User: What surface does this antibody Fv cover on the bacterial UPF0235 protein A2511_10715?

Target: MDCLHLEKDGSITILIYVQPRSSKTAIQGFHAGALKLCTTAPPVDGKANTAITQFIAKFFGIPKSGVTLKKGDQSRHKSFSLKGLTLDQAQAALAEI

Starting Fv: VH: QVQLVQSGAEVKKPGSSVKVSCKASGGDFETDQFSWVRQAPGQGLEWMGWIFLMANKTNYAQKFQGRVIITADESSNTAYMELNSLKSEDTAVYYCAKKSQIRAPRGGAIIWIGLGIWGQGTMVTVSS VL: DIVLTQTPLSLPVSLGDQASISCRSSQSLLRSNGDTNLHWYLQKPGQSPKLLIYKVSNRYSGVPDRFSGSGSGTDFTLKISRVEAEDLGVYFCSQSTQNPSITFGAGTKLELK

The predicted pose of the binder on its target:
Amino acid sequence: MDCLHLEKDGSITILIYVQPRSSKTAIQGFHAGALKLCTTAPPVDGKANTAITQFIAKFFGIPKSGVTLKKGDQSRHKSFSLKGLTLDQAQAALAEI
Amino acid sequence: QVQLVQSGAEVKKPGSSVKVSCKASGGDFETDQFSWVRQAPGQGLEWMGWIFLMANKTNYAQKFQGRVIITADESSNTAYMELNSLKSEDTAVYYCAKKSQIRAPRGGAIIWIGLGIWGQGTMVTVSS
Amino acid sequence: DIVLTQTPLSLPVSLGDQASISCRSSQSLLRSNGDTNLHWYLQKPGQSPKLLIYKVSNRYSGVPDRFSGSGSGTDFTLKISRVEAEDLGVYFCSQSTQNPSITFGAGTKLELK
Repeated sequence: MDCLHLEKDGSITILIYVQPRSSKTAIQGFHAGALKLCTTAPPVDGKANTAITQFIAKFFGIPKSGVTLKKGDQSRHKSFSLKGLTLDQAQAALAEI
Repeated sequence: QVQLVQSGAEVKKPGSSVKVSCKASGGDFETDQFSWVRQAPGQGLEWMGWIFLMANKTNYAQKFQGRVIITADESSNTAYMELNSLKSEDTAVYYCAKKSQIRAPRGGAIIWIGLGIWGQGTMVTVSS
Repeated sequence: DIVLTQTPLSLPVSLGDQASISCRSSQSLLRSNGDTNLHWYLQKPGQSPKLLIYKVSNRYSGVPDRFSGSGSGTDFTLKISRVEAEDLGVYFCSQSTQNPSITFGAGTKLELK
């Protein structure tokens, strides 16, 4: 998966592309090597980052504390750190899409 | 703990439509992947389509493309399957089924497995 | 497009017998991520199907250890080491290699002689 990268500390980085102004937060496929998510809030809004964090945690079945924004606080192109799962588990979850 | 309860049996005339409901309880509905599977009397299982709420996605078996509509209502935790232009060949039991999740043995993440939770089935009879 | 062929379609047994059911696919079920989404279900008379074995060889919760699954690629087998009365019914294999599409085998009826 182009959107997943295993880091040296064992955490996983996921690349997210945010599509704004939707009725709910949901996956909308993939965009240029990133997981495409639609959100209710604009990508520059801290509420969008919170909603995406909660969504990612629920999607992978990991605690919210295991999902941390790395880059793109005010950008459509965001990356998050994932802890509490293996790369194989993350890849398998994305394969359900 | 998760239960799927389907709407009651229906008798329909050819050319009409049927909409079967599937109410989920005991789980987190928004993470669910639902399939609809039918079984004609004395026959095997036939997958009709699927909805995955988190992926905002539906997919239909080619045989049913254009006749089946699968939807979900998160406020009532209910999935629906509507089959249009009914024929006598559509007489069957219609099941909703949820793809099961289990906690990975050595990790905190979930993994998806087969259809582990099934509704009780809804008999739809199409006759003149 | 993937066709699953089950054999036999009818399997008469006596209680205590070993039973073996085959599922053969028209193409490999091995996914690039290493998964093989080949599952087995039992449908007892008048009941909904129940998941028995997931991903070739894993017993679902509550399934007795007399059930075992094996196989790879295109050829898969479900075995019951000692058939009990509660095991009678129709067994289906299924696959979801090209998710979300699911196909089922035609079923194998396990019934008393």

Reply: It covers the helix bearing Phe55, Lys58, Phe59 and Phe60, the C-terminal helix around Gln89 and Glu96, and a strand edge at Ile27. H: and L: mark the heavy and light chains, each numbered sequentially, and unprefixed residues belong to the target. The structures are predicted, and every effect on binding is judged from a model's scoring of the interface, with nothing measured. Each round is compared with the parent, the best design so far.

User: What does H: methionine 54 to glutamine do?

Reply: It scores below the parent. In CDR-H2, H:Met54 lies against Phe55, Lys58 and Phe59 and makes a backbone hydrogen bond with Ile27. Glutamine keeps everything but the Lys58 contact. Its polar amide probably suits this greasy patch less well.

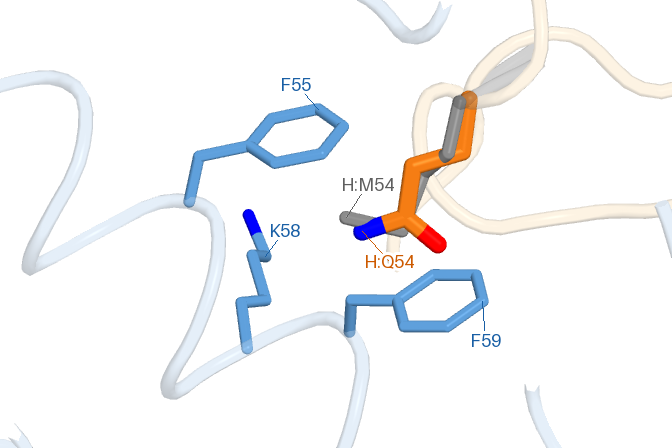
H: methionine 54 to glutamine beside Phe55, Lys58 and Phe59, with the old side chain gray, the new one orange and target residues blue. These views use one predicted model apiece and draw its polar contacts as dashes; some don't hold up in repeat predictions, and the text doesn't count them.

User: How about H: glutamine 33 to glycine, H: glycine 107 to leucine, H: glycine 108 to aspartate and L: asparagine 99 to valine?

Reply: Together they are expected to hurt badly. H:Gln33 and L:Asn99 both hydrogen-bond to Glu96 in the parent, and the replacement side chains cannot. The two CDR-H3 glycines only graze the target. The model cannot place this variant reliably, so its contacts and the responsible edit are unknown.

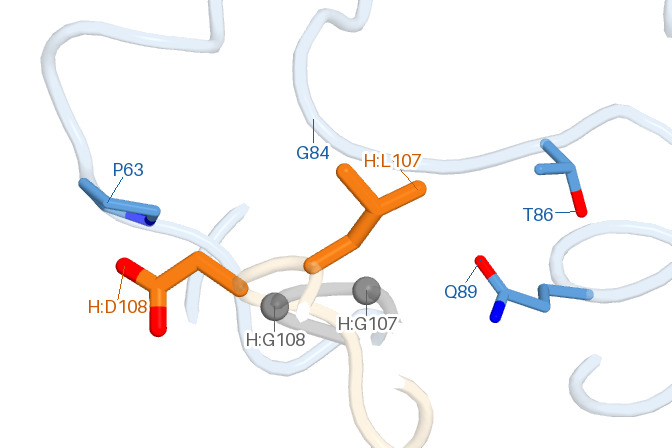
H: glycine 107 to leucine and H: glycine 108 to aspartate, with Pro63, Gly84, Thr86 and Gln89.

User: And H: glutamine 33 to aspartate alone?

Reply: That scores below the parent. The hydrogen bond from CDR-H1 to Glu96 disappears, as do the H:Glu30 salt bridge to Lys58 and the H:Phe52 contact with Glu96. A likely reason is that aspartate replaces a donor with a charge that repels glutamate.

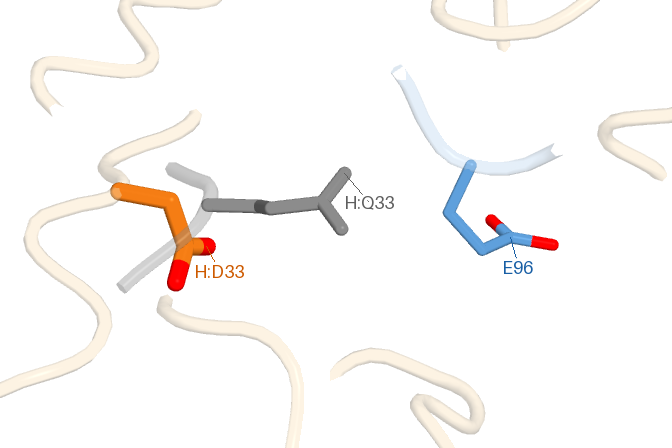
H: glutamine 33 to aspartate, with Glu96.

User: What about H: glycine 107 to aspartate, H: glycine 108 to proline, L: arginine 31 to tyrosine and L: aspartate 35 to glutamate?

Reply: The combination is expected to hurt. H:Asp107 gains a hydrogen bond to Gln89, and H:Pro108 rests against Pro63 and Gly84. However, H:Ala109 loses Gln89, and the CDR-L1 positions give up faint contacts with Ala95 and Ala92. New contacts need not bring a net gain.

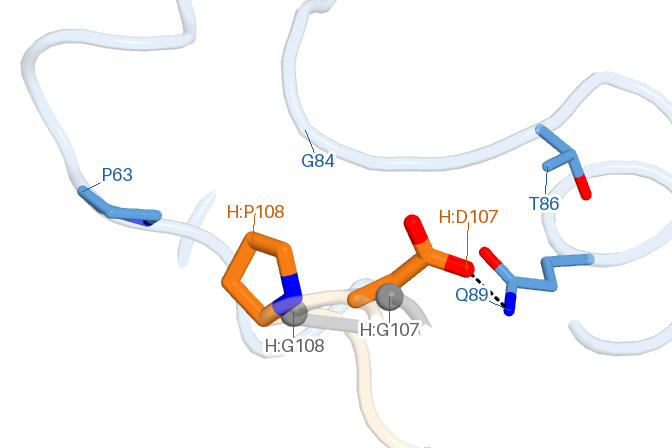
H: glycine 107 to aspartate and H: glycine 108 to proline, with Pro63, Gly84, Thr86 and Gln89.

User: How does H: aspartate 28 to tyrosine fare?

Reply: It scores below the parent. H:Asp28 in CDR-H1 forms a salt bridge with Lys58, while the neutral tyrosine finds no lasting contact. The charge pairing appears to matter.

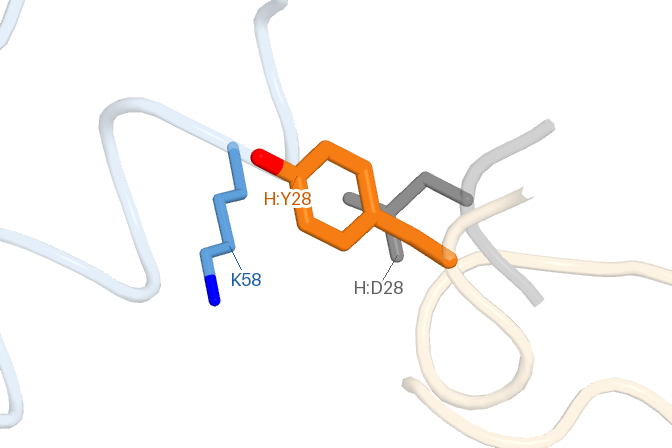
H: aspartate 28 to tyrosine, with Lys58.

User: And L: arginine 31 to serine?

Reply: It scores about level with the parent, which stays. The arginine only brushes Ala95 and serine makes no consistent contact, so there seems little to lose in this design.

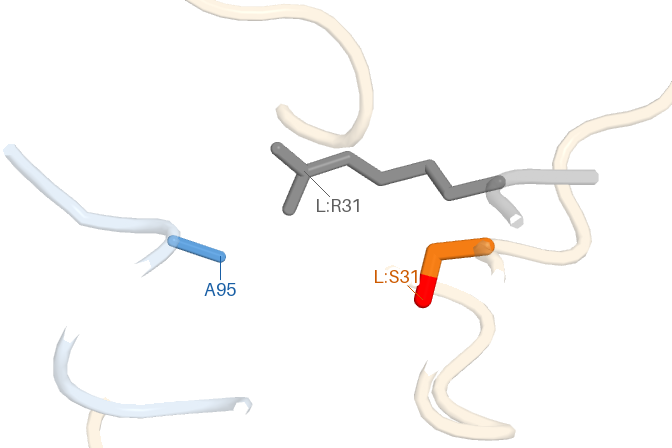
L: arginine 31 to serine, with Ala95.

User: What comes of H: methionine 54 to phenylalanine, H: glycine 108 to tryptophan, H: alanine 109 to serine and L: asparagine 99 to glutamate?

Reply: The variant scores far below the parent. The edits disturb the contacts of H:Met54, the fit of H:Ala109 against Leu85 and Gln89, and the L:Asn99 bond to the Glu96 backbone. Added bulk or acid near Glu96 could be responsible, but no dependable pose emerges to tell.

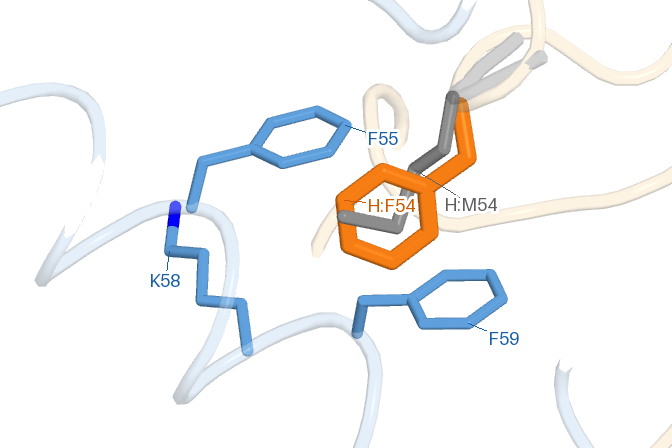
H: methionine 54 to phenylalanine, with Phe55, Lys58 and Phe59.

User: What about H: alanine 109 to proline?

Reply: This scores above the parent and replaces it. Proline sits against Leu85 and Gln89 just as alanine does, and over in CDR-H2 a hydrogen bond appears between H:Asn56 and Gln28. The local contacts don't explain the gain, though the ring may steady CDR-H3 in a suitable shape.

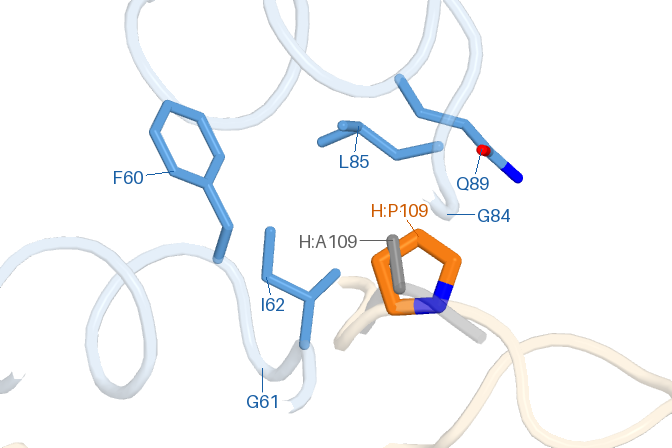
H: alanine 109 to proline, with Phe60, Gly61, Leu85 and Gln89.

User: Next, H: glutamate 30 to serine, H: leucine 53 to glycine, H: glycine 108 to glutamine and L: asparagine 37 to aspartate?

Reply: These are expected to hurt severely. H:Ser30 loses the salt bridge to Lys58, and L:Asp37 puts a negative charge near Glu96. H:Gln108 just skims Gly84, H:Arg103 loses its bond to Gly61, and the H:Ile110 backbone bond shifts from Phe60 to Gly61. A new backbone bond from H:Gly53 to Lys24 evidently does not compensate.

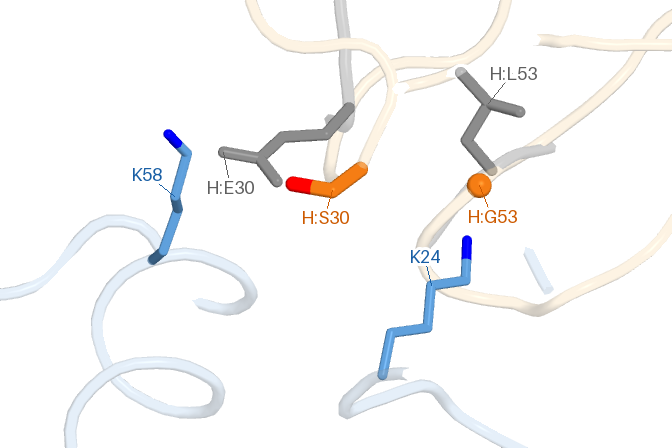
H: leucine 53 to glycine and H: glutamate 30 to serine, with Lys24 and Lys58.

User: What does H: methionine 54 to phenylalanine do by itself?

Reply: It scores below the parent. The ring still meets Phe55, Lys58 and Phe59, but the Ile27 backbone bond and the H:Asn56 bond to Gln28 are gone. Hydrophobicity alone seems insufficient, perhaps because a rigid ring pushes the loop off the strand.

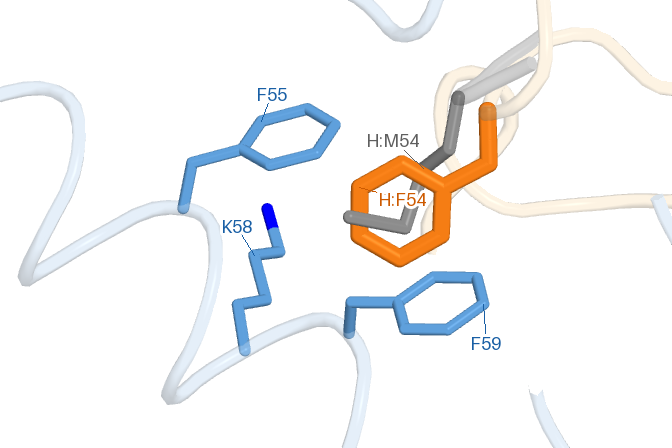
H: methionine 54 to phenylalanine, with Phe55, Lys58 and Phe59.

User: And H: glutamate 30 to arginine, H: threonine 31 to tyrosine, H: leucine 53 to phenylalanine and H: proline 109 to alanine?

Reply: That set falls far below the parent in score. Lys58 loses its salt bridges from both position 30 and H:Asp28, plausibly because of the charge reversal, although H:Tyr31 still leans on it. H:Phe53 and H:Ala109 gain backbone bonds to Lys24 and Gly84, but position 109 loses Gln89 and H:Asn56 loses Gln28. No single edit can be blamed.

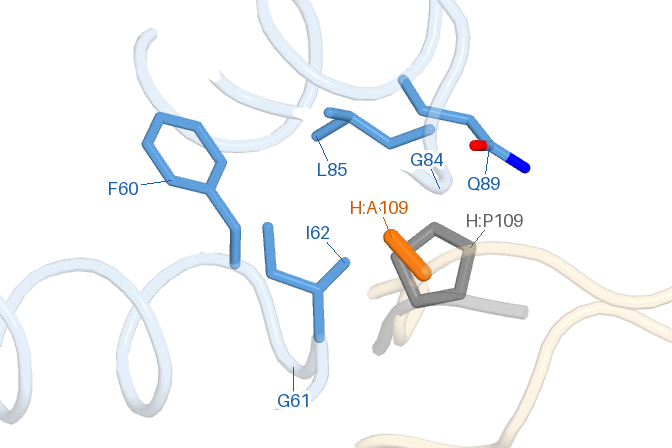
H: proline 109 to alanine, with Gly61, Gly84, Leu85 and Gln89.

User: How about H: methionine 54 to leucine, L: arginine 31 to serine, L: tyrosine 60 to phenylalanine and L: serine 101 to isoleucine?

Reply: They are expected to hurt. Leucine keeps Phe55 and Phe59 but loses Lys58 and the Ile27 bond. In this parent L:Arg31 forms a salt bridge with Glu96, so serine now removes a real interaction, though H:Gln33 and L:Asn99 pick up bonds to Glu96. The other two positions make no regular target contact before or after.

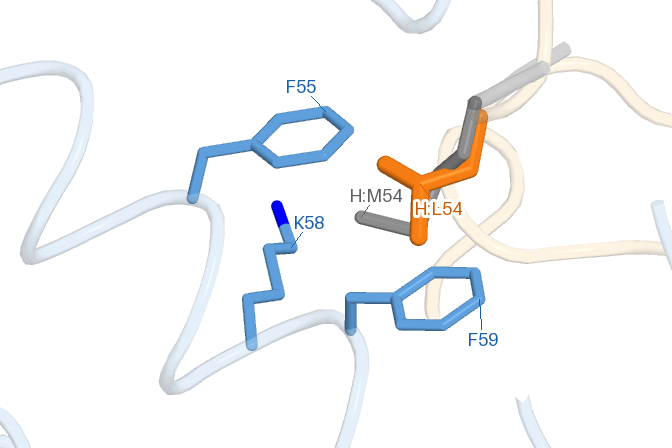
H: methionine 54 to leucine, with Phe55, Lys58 and Phe59.

User: What about H: phenylalanine 52 to tryptophan, H: glutamine 101 to arginine, H: isoleucine 110 to leucine and L: asparagine 33 to tyrosine?

Reply: The variant scores above the parent, and all four edits carry forward. H:Trp52 adds Phe59 to its contacts with Glu96 and Ile97. H:Arg101 bonds to the backbone of Lys58 and Phe59, where glutamine had no firm contact. H:Leu110 adds a backbone bond with Gly61 to the one with Phe60. L:Tyr33 spreads across Gln91, Ala92 and Ala95, whereas asparagine covered only Ala92. This round cannot divide the credit.

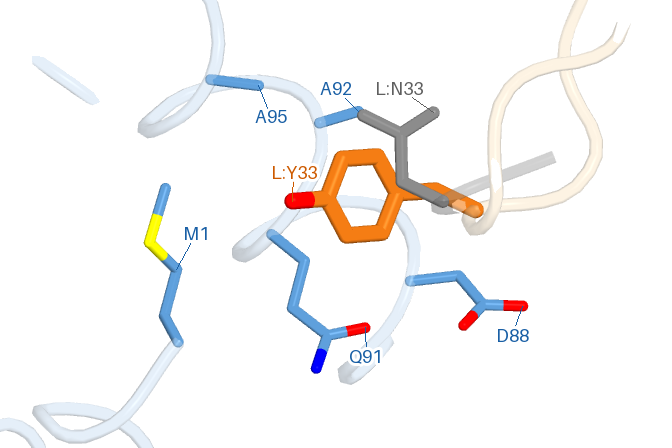
L: asparagine 33 to tyrosine, with Gln91, Ala92 and Ala95.

User: And H: threonine 58 to isoleucine?

Reply: No appreciable change is expected, so the threonine stays. Neither side chain engages the target from this CDR-H2 position. L:Arg31 gains a bond to the Ala92 backbone without evident benefit.

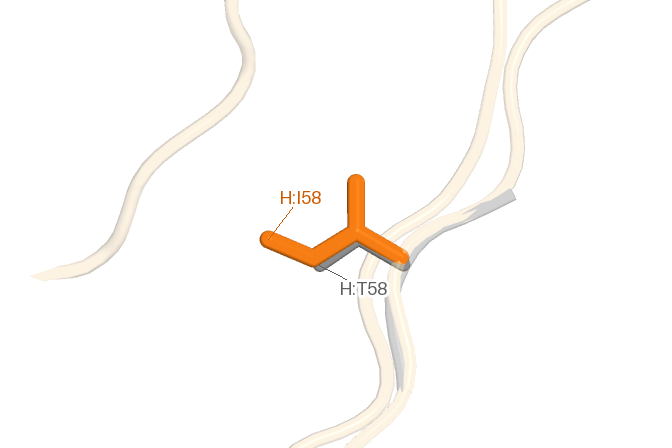
H: threonine 58 to isoleucine, with no target residue near enough to draw.

User: What happens with H: alanine 55 to threonine, H: arginine 101 to alanine, H: leucine 110 to valine and L: tyrosine 33 to glutamate?

Reply: The result scores far below the parent. H:Ala101 loses both of arginine's hydrogen bonds, H:Val110 loses the Gly61 backbone bond, and H:Asn56 lets go of Gln28. H:Thr55 grazes Ile27 as alanine does. L:Glu33 touches the same residues as tyrosine, though a charge may suit those alanines poorly. The lost bonds probably outweigh scattered gains at Lys24, Ala93 and Glu96.

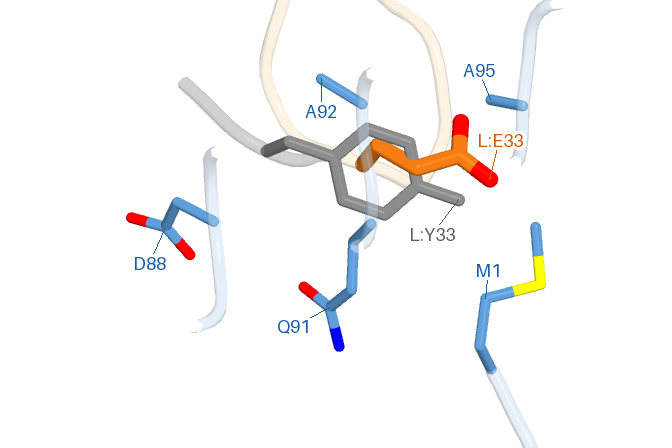
L: tyrosine 33 to glutamate, with Gln91, Ala92 and Ala95.

User: And H: arginine 101 to methionine?

Reply: It is expected to hurt. Methionine is long but cannot donate hydrogen bonds to the Lys58 and Phe59 carbonyls, and it finds no other stable contact. This single edit suggests that arginine's charged tip contributes, probably by capping the end of that helix.

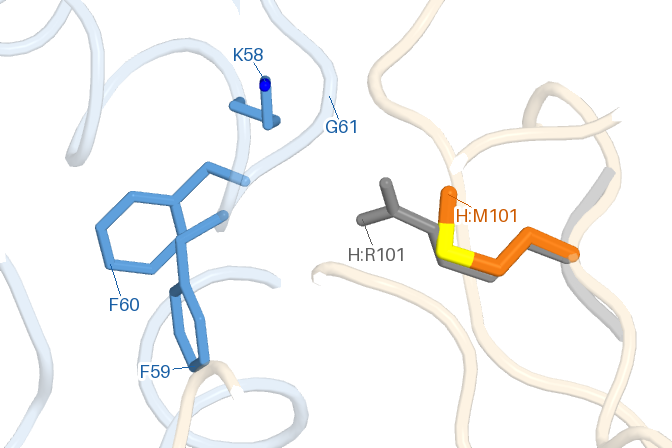
H: arginine 101 to methionine, with Lys58, Phe59, Phe60 and Gly61.

User: Which design comes out best?

Reply: The one carrying H:Trp52, H:Arg101, H:Pro109, H:Leu110 and L:Tyr33. It scores far above the start, with a confidently predicted interface.

Final Fv: VH: QVQLVQSGAEVKKPGSSVKVSCKASGGDFETDQFSWVRQAPGQGLEWMGWIWLMANKTNYAQKFQGRVIITADESSNTAYMELNSLKSEDTAVYYCAKKSRIRAPRGGPLIWIGLGIWGQGTMVTVSS VL: DIVLTQTPLSLPVSLGDQASISCRSSQSLLRSYGDTNLHWYLQKPGQSPKLLIYKVSNRYSGVPDRFSGSGSGTDFTLKISRVEAEDLGVYFCSQSTQNPSITFGAGTKLELK

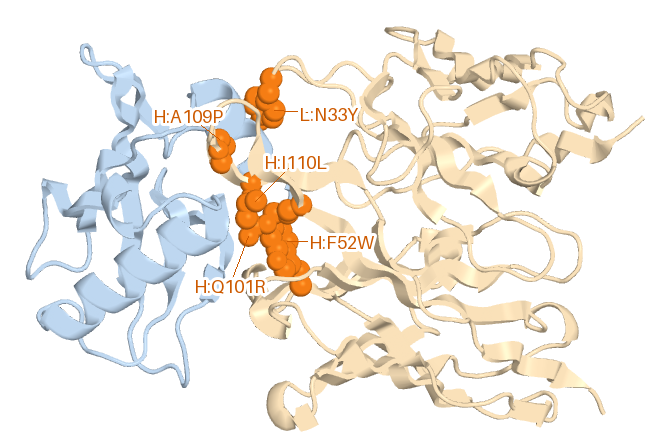
The final complex, with the target pale blue, the binder pale orange and side chains that differ from the start as orange spheres.

User: So what does this target want from a binder?

Reply: The predictions favor acidic side chains facing its lysines: H:Asp28 at Lys58, and H:Glu30 and H:Glu74 at Lys24 in the final model. Glu96 takes the opposite treatment, with salt bridges from H:Lys99 and L:Arg31 and a bond from L:Asn99 to its backbone.

The Phe55 and Phe59 patch favors flexible, nonpolar H:Met54, which covers Lys58 while keeping the Ile27 backbone bond. In CDR-H3, single edits support the hydrogen-bond donor H:Arg101 and the rigid H:Pro109. Aromatic H:Trp52 and L:Tyr33 extend the packing, and H:Leu110 pairs with the Phe60 and Gly61 backbone, but these three are supported only as part of a group.

The predictions argue against placing acids near Glu96, removing those around Lys58, and substituting glutamine or phenylalanine for H:Met54. Every variant replacing H:Gly108 also scores below its parent, though always alongside other edits.